# Editing a minibinder against a DUF4911 domain-containing protein

The target was a DUF4911 domain-containing protein from Sporomusaceae.

Target sequence: MSRRYKGTSRFANTARKYEQDSNDIDIKLKACDINLFIRLLEGYENIVMIIPLEPKEGLVKLRPSPDTGDDVREILKTLPIEFEILG

Starting binder sequence: MKKIIEKLINFLKLMLKYYRKIAKKNLSSEQKKIIKKKVKRAEAILDLFAKAAAKANSKDFKEDMRKTYKEARKKGVNVKLFGVIFGIMLKLFQ

Here is the predicted structure of the unmutated complex.
């Protein structure tokens, strides 16, 4: 009997990207800053899923896990990048 | 310029606080080794960055940041994150 992978299914990830979640944080920033924004957040390895919705328009969705939403919002206050939380 | 440097220092302090919080959890021995290494690396980055930032108004700031980056590489500090912060600092003083 083969072992089942118990982690998040790859096939479900695309649908979850575009679903609205109550903990989601929608971000608008300059397109030229989007890569830096992502790289700084990635310093916190796995604290939040970063979903670039429209990178050329500077639209990014942040999807915290159920218990990291407050942590993510605190982190956003420390970033040296101007952005708007949509909302 | 000083506001952005202060924000970067606060960013690193919060990251260190977060890693220390994780390190206090009931983790496996292997997970504790991993997070303790991240804590140590974050402490080293903060120390190097704070020392370089204290010289932010000096004529030699650009060269001091290059030396700091080289020192971080020799010590095995998290080069990816430090490279991002180093790049921000250099652009501020162009």

All structures and outcomes described here were predicted by computation, and none was measured in an experiment.

## Trial 1: L8F+Y18F

The L8F+Y18F variant was predicted to bind far less tightly than the starting design, which remained the incumbent. In the binder's first helix, L8 had rested on target P80, and Y18 against target Y44, I47 and D71. Neither phenylalanine could be placed with confidence. Extra bulk at position 8 or the loss of the hydroxyl at position 18 may have been responsible, but the trial did not separate them.

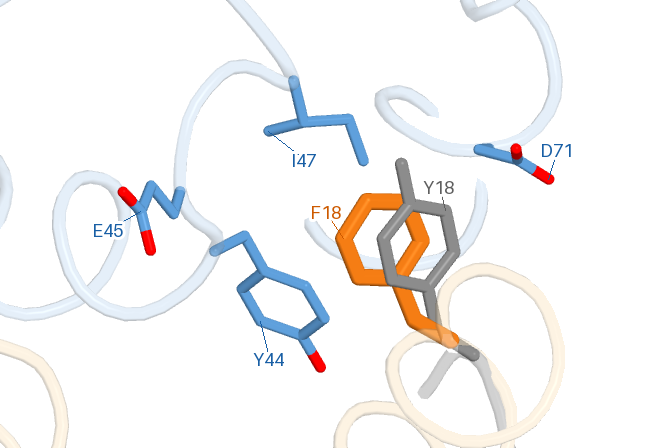
Binder Y18F with target Y44, E45, I47 and D71, showing the old side chain in gray, the new one in orange and target residues in blue. Dashes in these pictures mark polar contacts in a single prediction; a bond that most other predictions lack is treated as absent in the text.

## Trial 2: K17R+K38R

Against the target, the K17R+K38R variant performed on par with the incumbent in the prediction and was not kept. Binder K17, in helix 1, had only grazed target E74, and R17 made no lasting contact. In helix 2, R38 preserved the salt bridge to target E45 and also packed against it, while binder Y19 gained a hydrogen bond to the E45 backbone. Both edits conserved positive charge, which may explain the similar result.

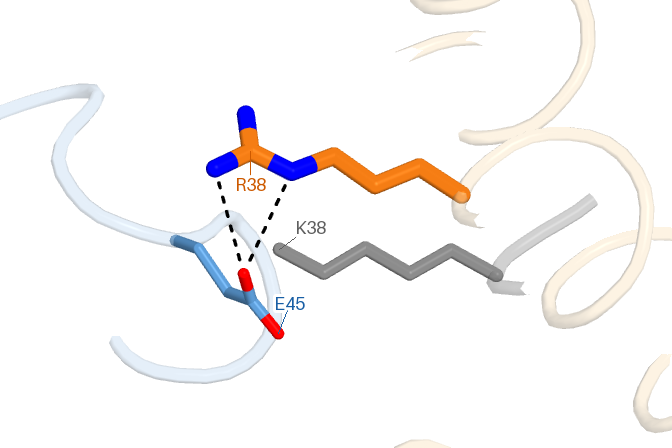
Binder K38R beside target E45.

## Trial 3: K38H

With K38H, the binder was expected to bind about equally well, and the incumbent stayed. Histidine replaced the salt bridge to target E45 with a hydrogen bond and packing, and binder Y19 again bonded to the E45 backbone. Since histidine is mostly uncharged at neutral pH, a polar partner for this loop glutamate appeared to be enough.

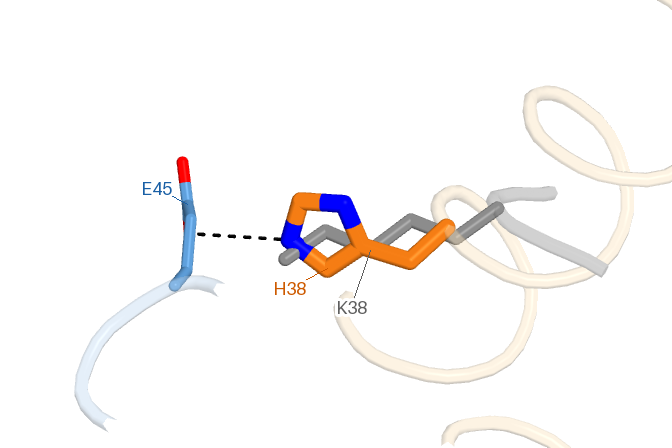
Binder K38H beside target E45.

## Trial 4: K7Y+F11I

K7Y+F11I likely made a far poorer binder than the incumbent and was discarded. Binder K7 had hydrogen-bonded to the backbone of target L79 and leaned on P80, while binder F11, a turn along helix 1, sat among target L40, Y44, T78 and L79. The placement of both new residues was uncertain. Isoleucine may have been too small for that largely hydrophobic site, although the tyrosine could also have caused the loss.

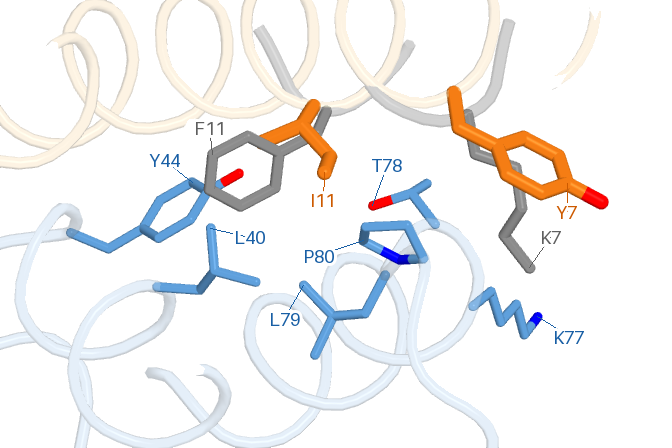
Binder K7Y+F11I with target L40, Y44, K77, T78, L79 and P80.

## Trial 5: I88K

The predicted consequence of I88K was weakened binding, so it was dropped. Binder I88, in helix 4, had packed against target L36, whereas the lysine had no reliable modelled position. A charged side chain was probably a poor substitute in a contact between two hydrocarbon groups.

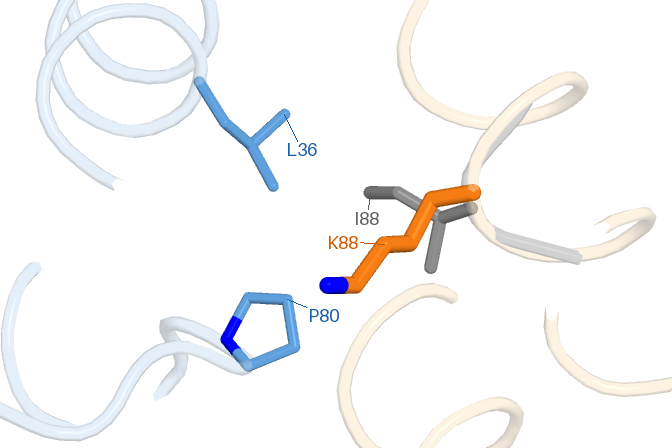
Binder I88K with target L36 and P80.

## Trial 6: K7R+K38R

The K7R+K38R variant was predicted to bind about as well as the incumbent and was not adopted. Binder R7 kept the hydrogen bond to the backbone of target L79 and added one to that of K77, but gave up the packing on P80. Binder R38 again paired with target E45. Either long, basic side chain seemed to serve at these polar contacts.

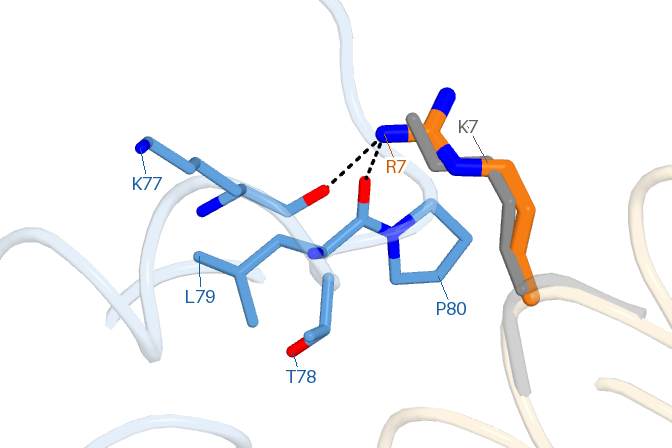
Binder K7R with target K77, T78, L79 and P80.

## Trial 7: N10L+L14I

In the computed comparison, N10L+L14I performed on par with the incumbent, which was retained. In helix 1, binder L10 packed against target T78, which the asparagine had only brushed. Binder I14 still met target E74 and T78 but lacked the leucine's contact with I75. A gain and a loss along this target helix may have cancelled, or neither may have mattered much.

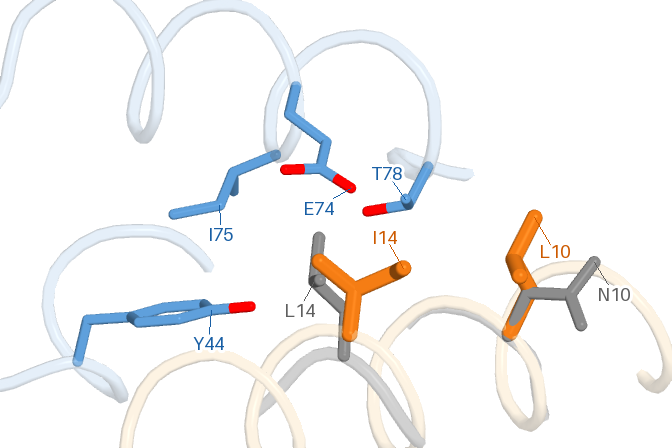
Binder N10L+L14I with target Y44, E74, I75 and T78.

## Trial 8: V84F

With V84F, the binder was predicted to bind worse, and the edit was set aside. Binder V84, in helix 4, had lain against target R39 and L40. The phenylalanine touched L36 and R39 instead, suggesting that the ring was too large for the space over L40.

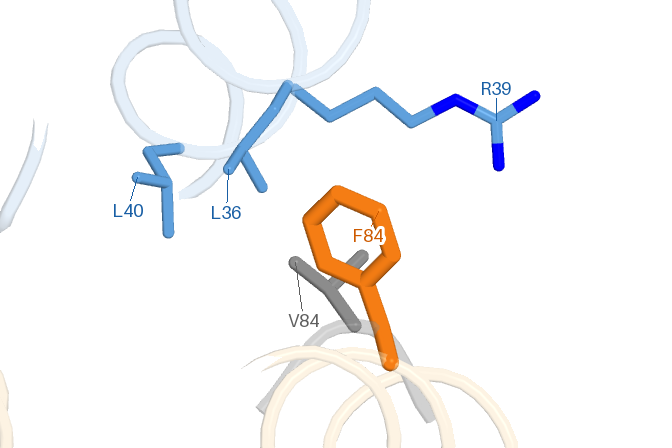
Binder V84F with target L36, R39 and L40.

## Trial 9: D60N

D60N gave a better predicted binder and became the new incumbent. Binder position 60 lay in a loop, and neither aspartate nor asparagine made steady contact with the target. The edit removed a negative charge with little change in shape, but the contacts did not explain the gain.

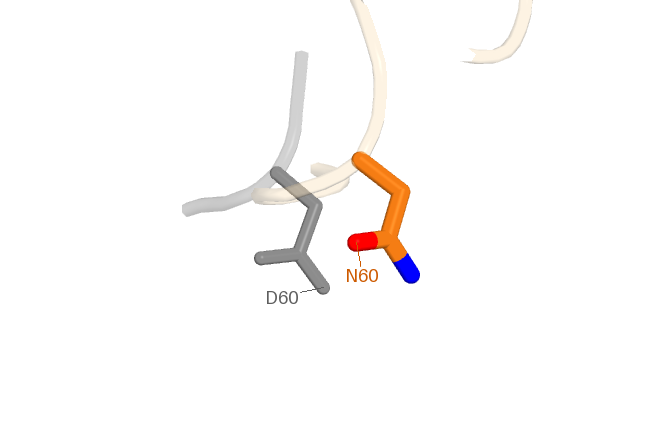
Binder D60N, with no target residue close enough to be drawn.

## Trial 10: K80R+L81N

The computed consequence of K80R+L81N was greatly weakened binding, and the pair was rejected. Binder K80, in helix 4, had formed a salt bridge with target E42 in the starting design but had no stable partner in the incumbent, and R80 only skimmed E42. Binder N81 lay on target G43 as the leucine had, while binder Y18 lost its packing on target D71. Glycine leaves a flat patch of helix exposed, which leucine plausibly covered better than a polar amide.

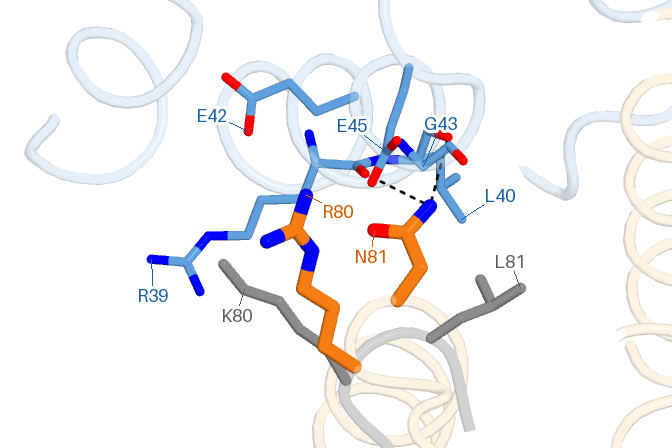
Binder K80R+L81N with target R39, L40, E42, G43 and E45.

## Trial 11: K80R

The K80R variant was expected to bind about as well as the incumbent and was not carried forward. Neither lysine nor arginine at binder position 80 held a contact with the target. This neutral result pointed to L81N as the likely cause of the previous trial's large loss.

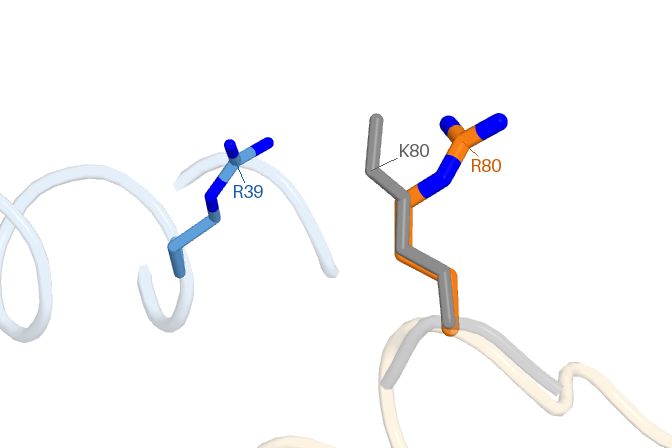
Binder K80R with target R39.

## Trial 12: V84T+F86L

Against the target, V84T+F86L performed far better than the incumbent in the prediction, and both edits joined D60N in the new incumbent. Binder T84, similar in size to valine but bearing a hydroxyl, stayed on target L40 and no longer packed against R39. Binder position 86, also in helix 4, had no steady target contact before or after. The contacts did not account for so large a gain, and neither edit could be credited alone.

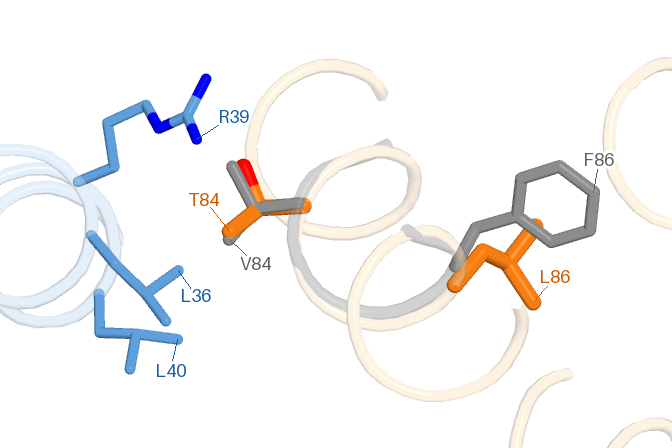
Binder V84T+F86L with target L36, R39 and L40.

## Trial 13: L8M

With L8M, the binder was predicted to bind far worse, so leucine stayed. Both side chains packed on target P80, leaving no obvious explanation in the contacts. Together with the earlier pair containing L8F, the result suggested that binder position 8 depended on leucine's particular shape as well as its hydrophobicity.

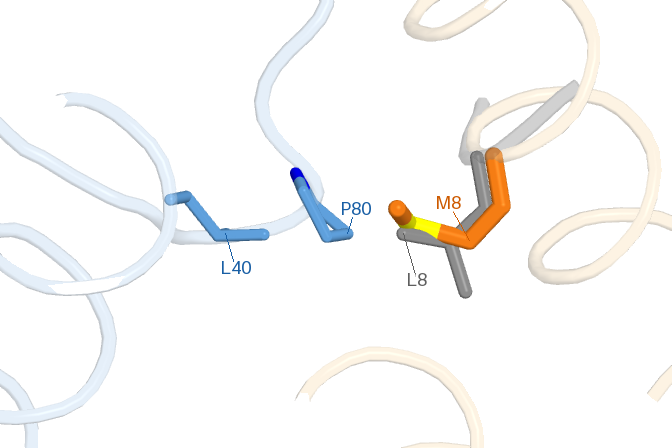
Binder L8M with target L40 and P80.

## Trial 14: K21R+K80M

K21R+K80M was likely on par with the incumbent and was not kept. Binder R21, in helix 1, maintained the salt bridge to target D71, as expected of a conserved charge. Binder M80, like the lysine, did not engage the target. Binder L14 lost its packing on target T78 without evident cost.

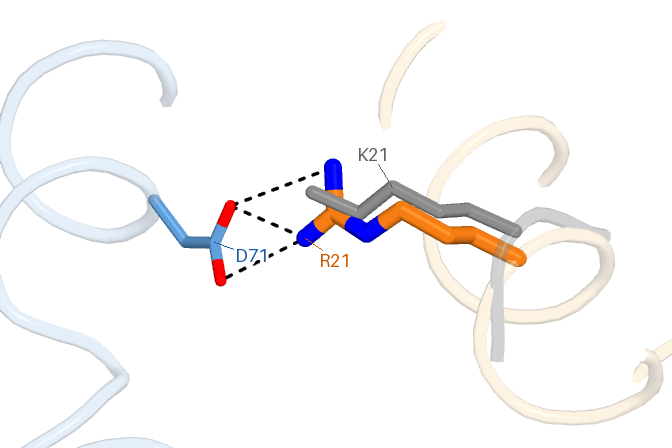
Binder K21R beside target D71.

## Trial 15: K80M+G87E

The modelled consequence of K80M+G87E was weakened binding, and the incumbent stood. Binder M80 again had no steady partner. Where G87 had made no lasting contact from helix 4, the glutamate packed on target L36 and formed a salt bridge with R39. Binder T84 also gained packing on target R39, binder I88 reached target P80, and binder K91 formed a salt bridge with target D33. These additions did not explain the decline.

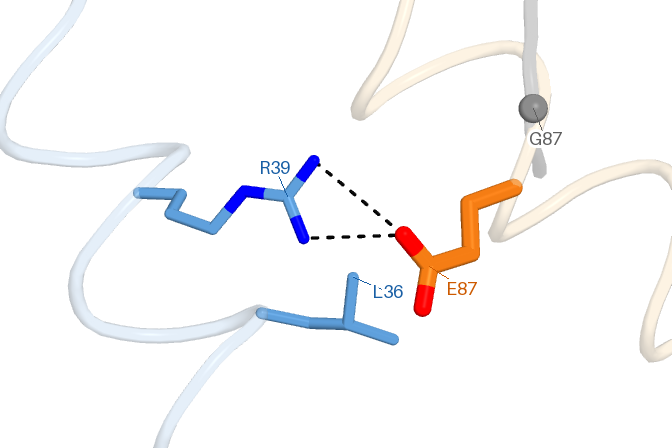
Binder G87E with target L36 and R39.

## Trial 16: G87E

The G87E variant was predicted to bind less tightly than the incumbent and was dropped, showing that this edit was unfavorable even without K80M. Binder E87 again met target L36 and paired with R39. Binder T84 gained packing on target R39, and binder I4 and I88 on target P80. The cost of partly burying a carboxylate, or of fitting a side chain where glycine had none, may have outweighed the new contacts.

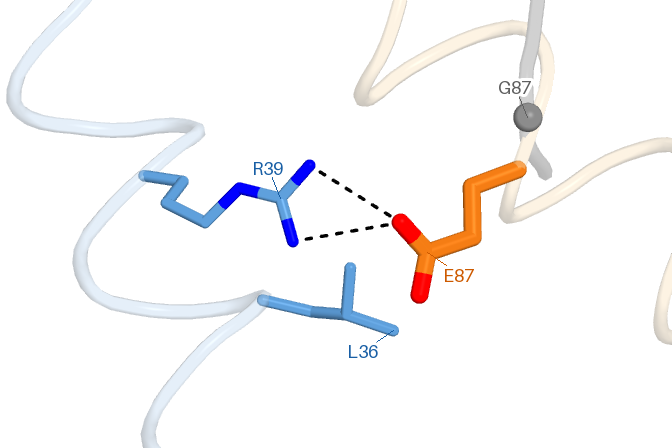
Binder G87E as a single edit, with target L36 and R39.

## Trial 17: L81I

In the prediction, the L81I variant performed far worse against the target than the incumbent and was rejected. The binder side chain shifted its packing from target G43 to L40. A new salt bridge from binder K17 to target E74 and a hydrogen bond from binder Y19 to the target G43 backbone did not compensate. Isoleucine branches closer to the backbone than leucine and may have been unable to cover the glycine patch.

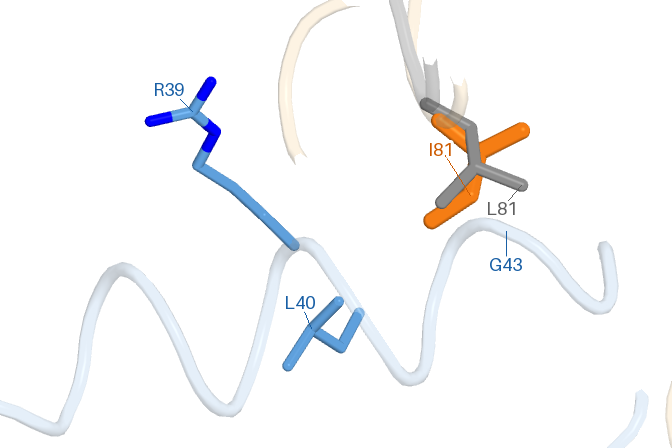
Binder L81I with target R39, L40 and G43.

## Trial 18: I22K+L81I

With I22K+L81I, the binder was expected to bind worse, and neither edit was kept. Binder I81 again moved from target G43 to L40. In helix 1, K22 lightly touched target E45 and N46, where isoleucine had made no steady contact.

Other helix 1 contacts rearranged. Binder K7 traded packing on target P80 for T78, which binder N10 also reached. Binder F11 left T78 and gained a backbone hydrogen bond to target Y44, and binder Y18 came off target D71. The predicted loss was smaller than with L81I alone, so I22K may have partly offset it.

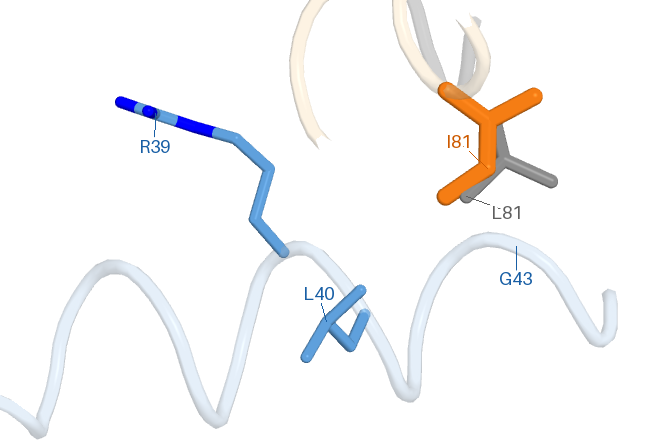
Binder L81I in the I22K+L81I variant, with target R39, L40 and G43.

## Trial 19: I85E

I85E likely made a far poorer binder than the incumbent and was discarded. Binder I85, in helix 4, had only brushed target L40, and the glutamate made similarly faint contact with R39 and G43. Around it, binder L81, T84 and Y18 lost their packing on target G43, L40 and D71, respectively. New hydrogen bonds from binder F11 and Y19, and packing of binder I88 on target R39, did not make up the difference. A charge at this position probably disturbed how helix 4 sat against the target.

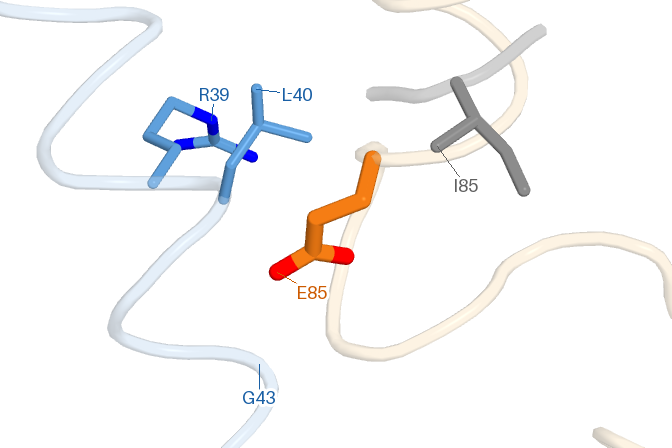
Binder I85E with target R39, L40 and G43.

## Final design: D60N+V84T+F86L

The best design overall carried D60N+V84T+F86L. It was predicted to bind far better than the starting design, and its interface was modelled with confidence.

Final binder sequence: MKKIIEKLINFLKLMLKYYRKIAKKNLSSEQKKIIKKKVKRAEAILDLFAKAAAKANSKNFKEDMRKTYKEARKKGVNVKLFGTILGIMLKLFQ

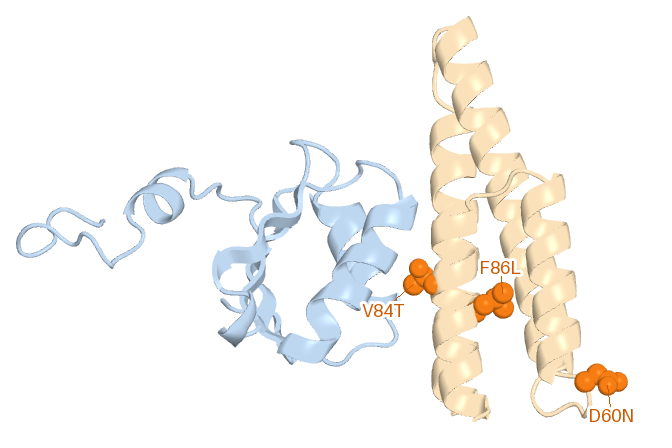
The whole final complex, with the target in pale blue, the binder in pale orange and the side chains of D60N+V84T+F86L as orange spheres.

## What the predictions favored

The predictions favored a largely hydrophobic face built from binder helices 1 and 4. In helix 1, leucine suited position 8 against target P80, and aromatic F11 lay among target L40, Y44, T78 and L79. Binder L14 covered target E74, I75 and T78, while binder M15, Y18 and Y19 gathered around target Y44. L8M was strongly disfavored, whereas the evidence against F11I and Y18F came only from paired edits.

In helix 4, the preferred residues were leucine at 81 over target G43, a small side chain at 84 over target L40, and hydrophobic I88 against target L36 and L40. Threonine at 84 together with leucine at 86 was favored, as was asparagine at loop position 60, for reasons the contacts did not reveal.

The polar contacts were more forgiving. Lysine or arginine served at binder position 7 near target L79 and P80, at 21 opposite target D71, and at 38 opposite target E45, where histidine also sufficed. The changes to avoid were the charges of I85E, G87E and I88K, a bulky ring at 84, and departures from leucine at 8 or 81, even when the replacement looked conservative or added contacts.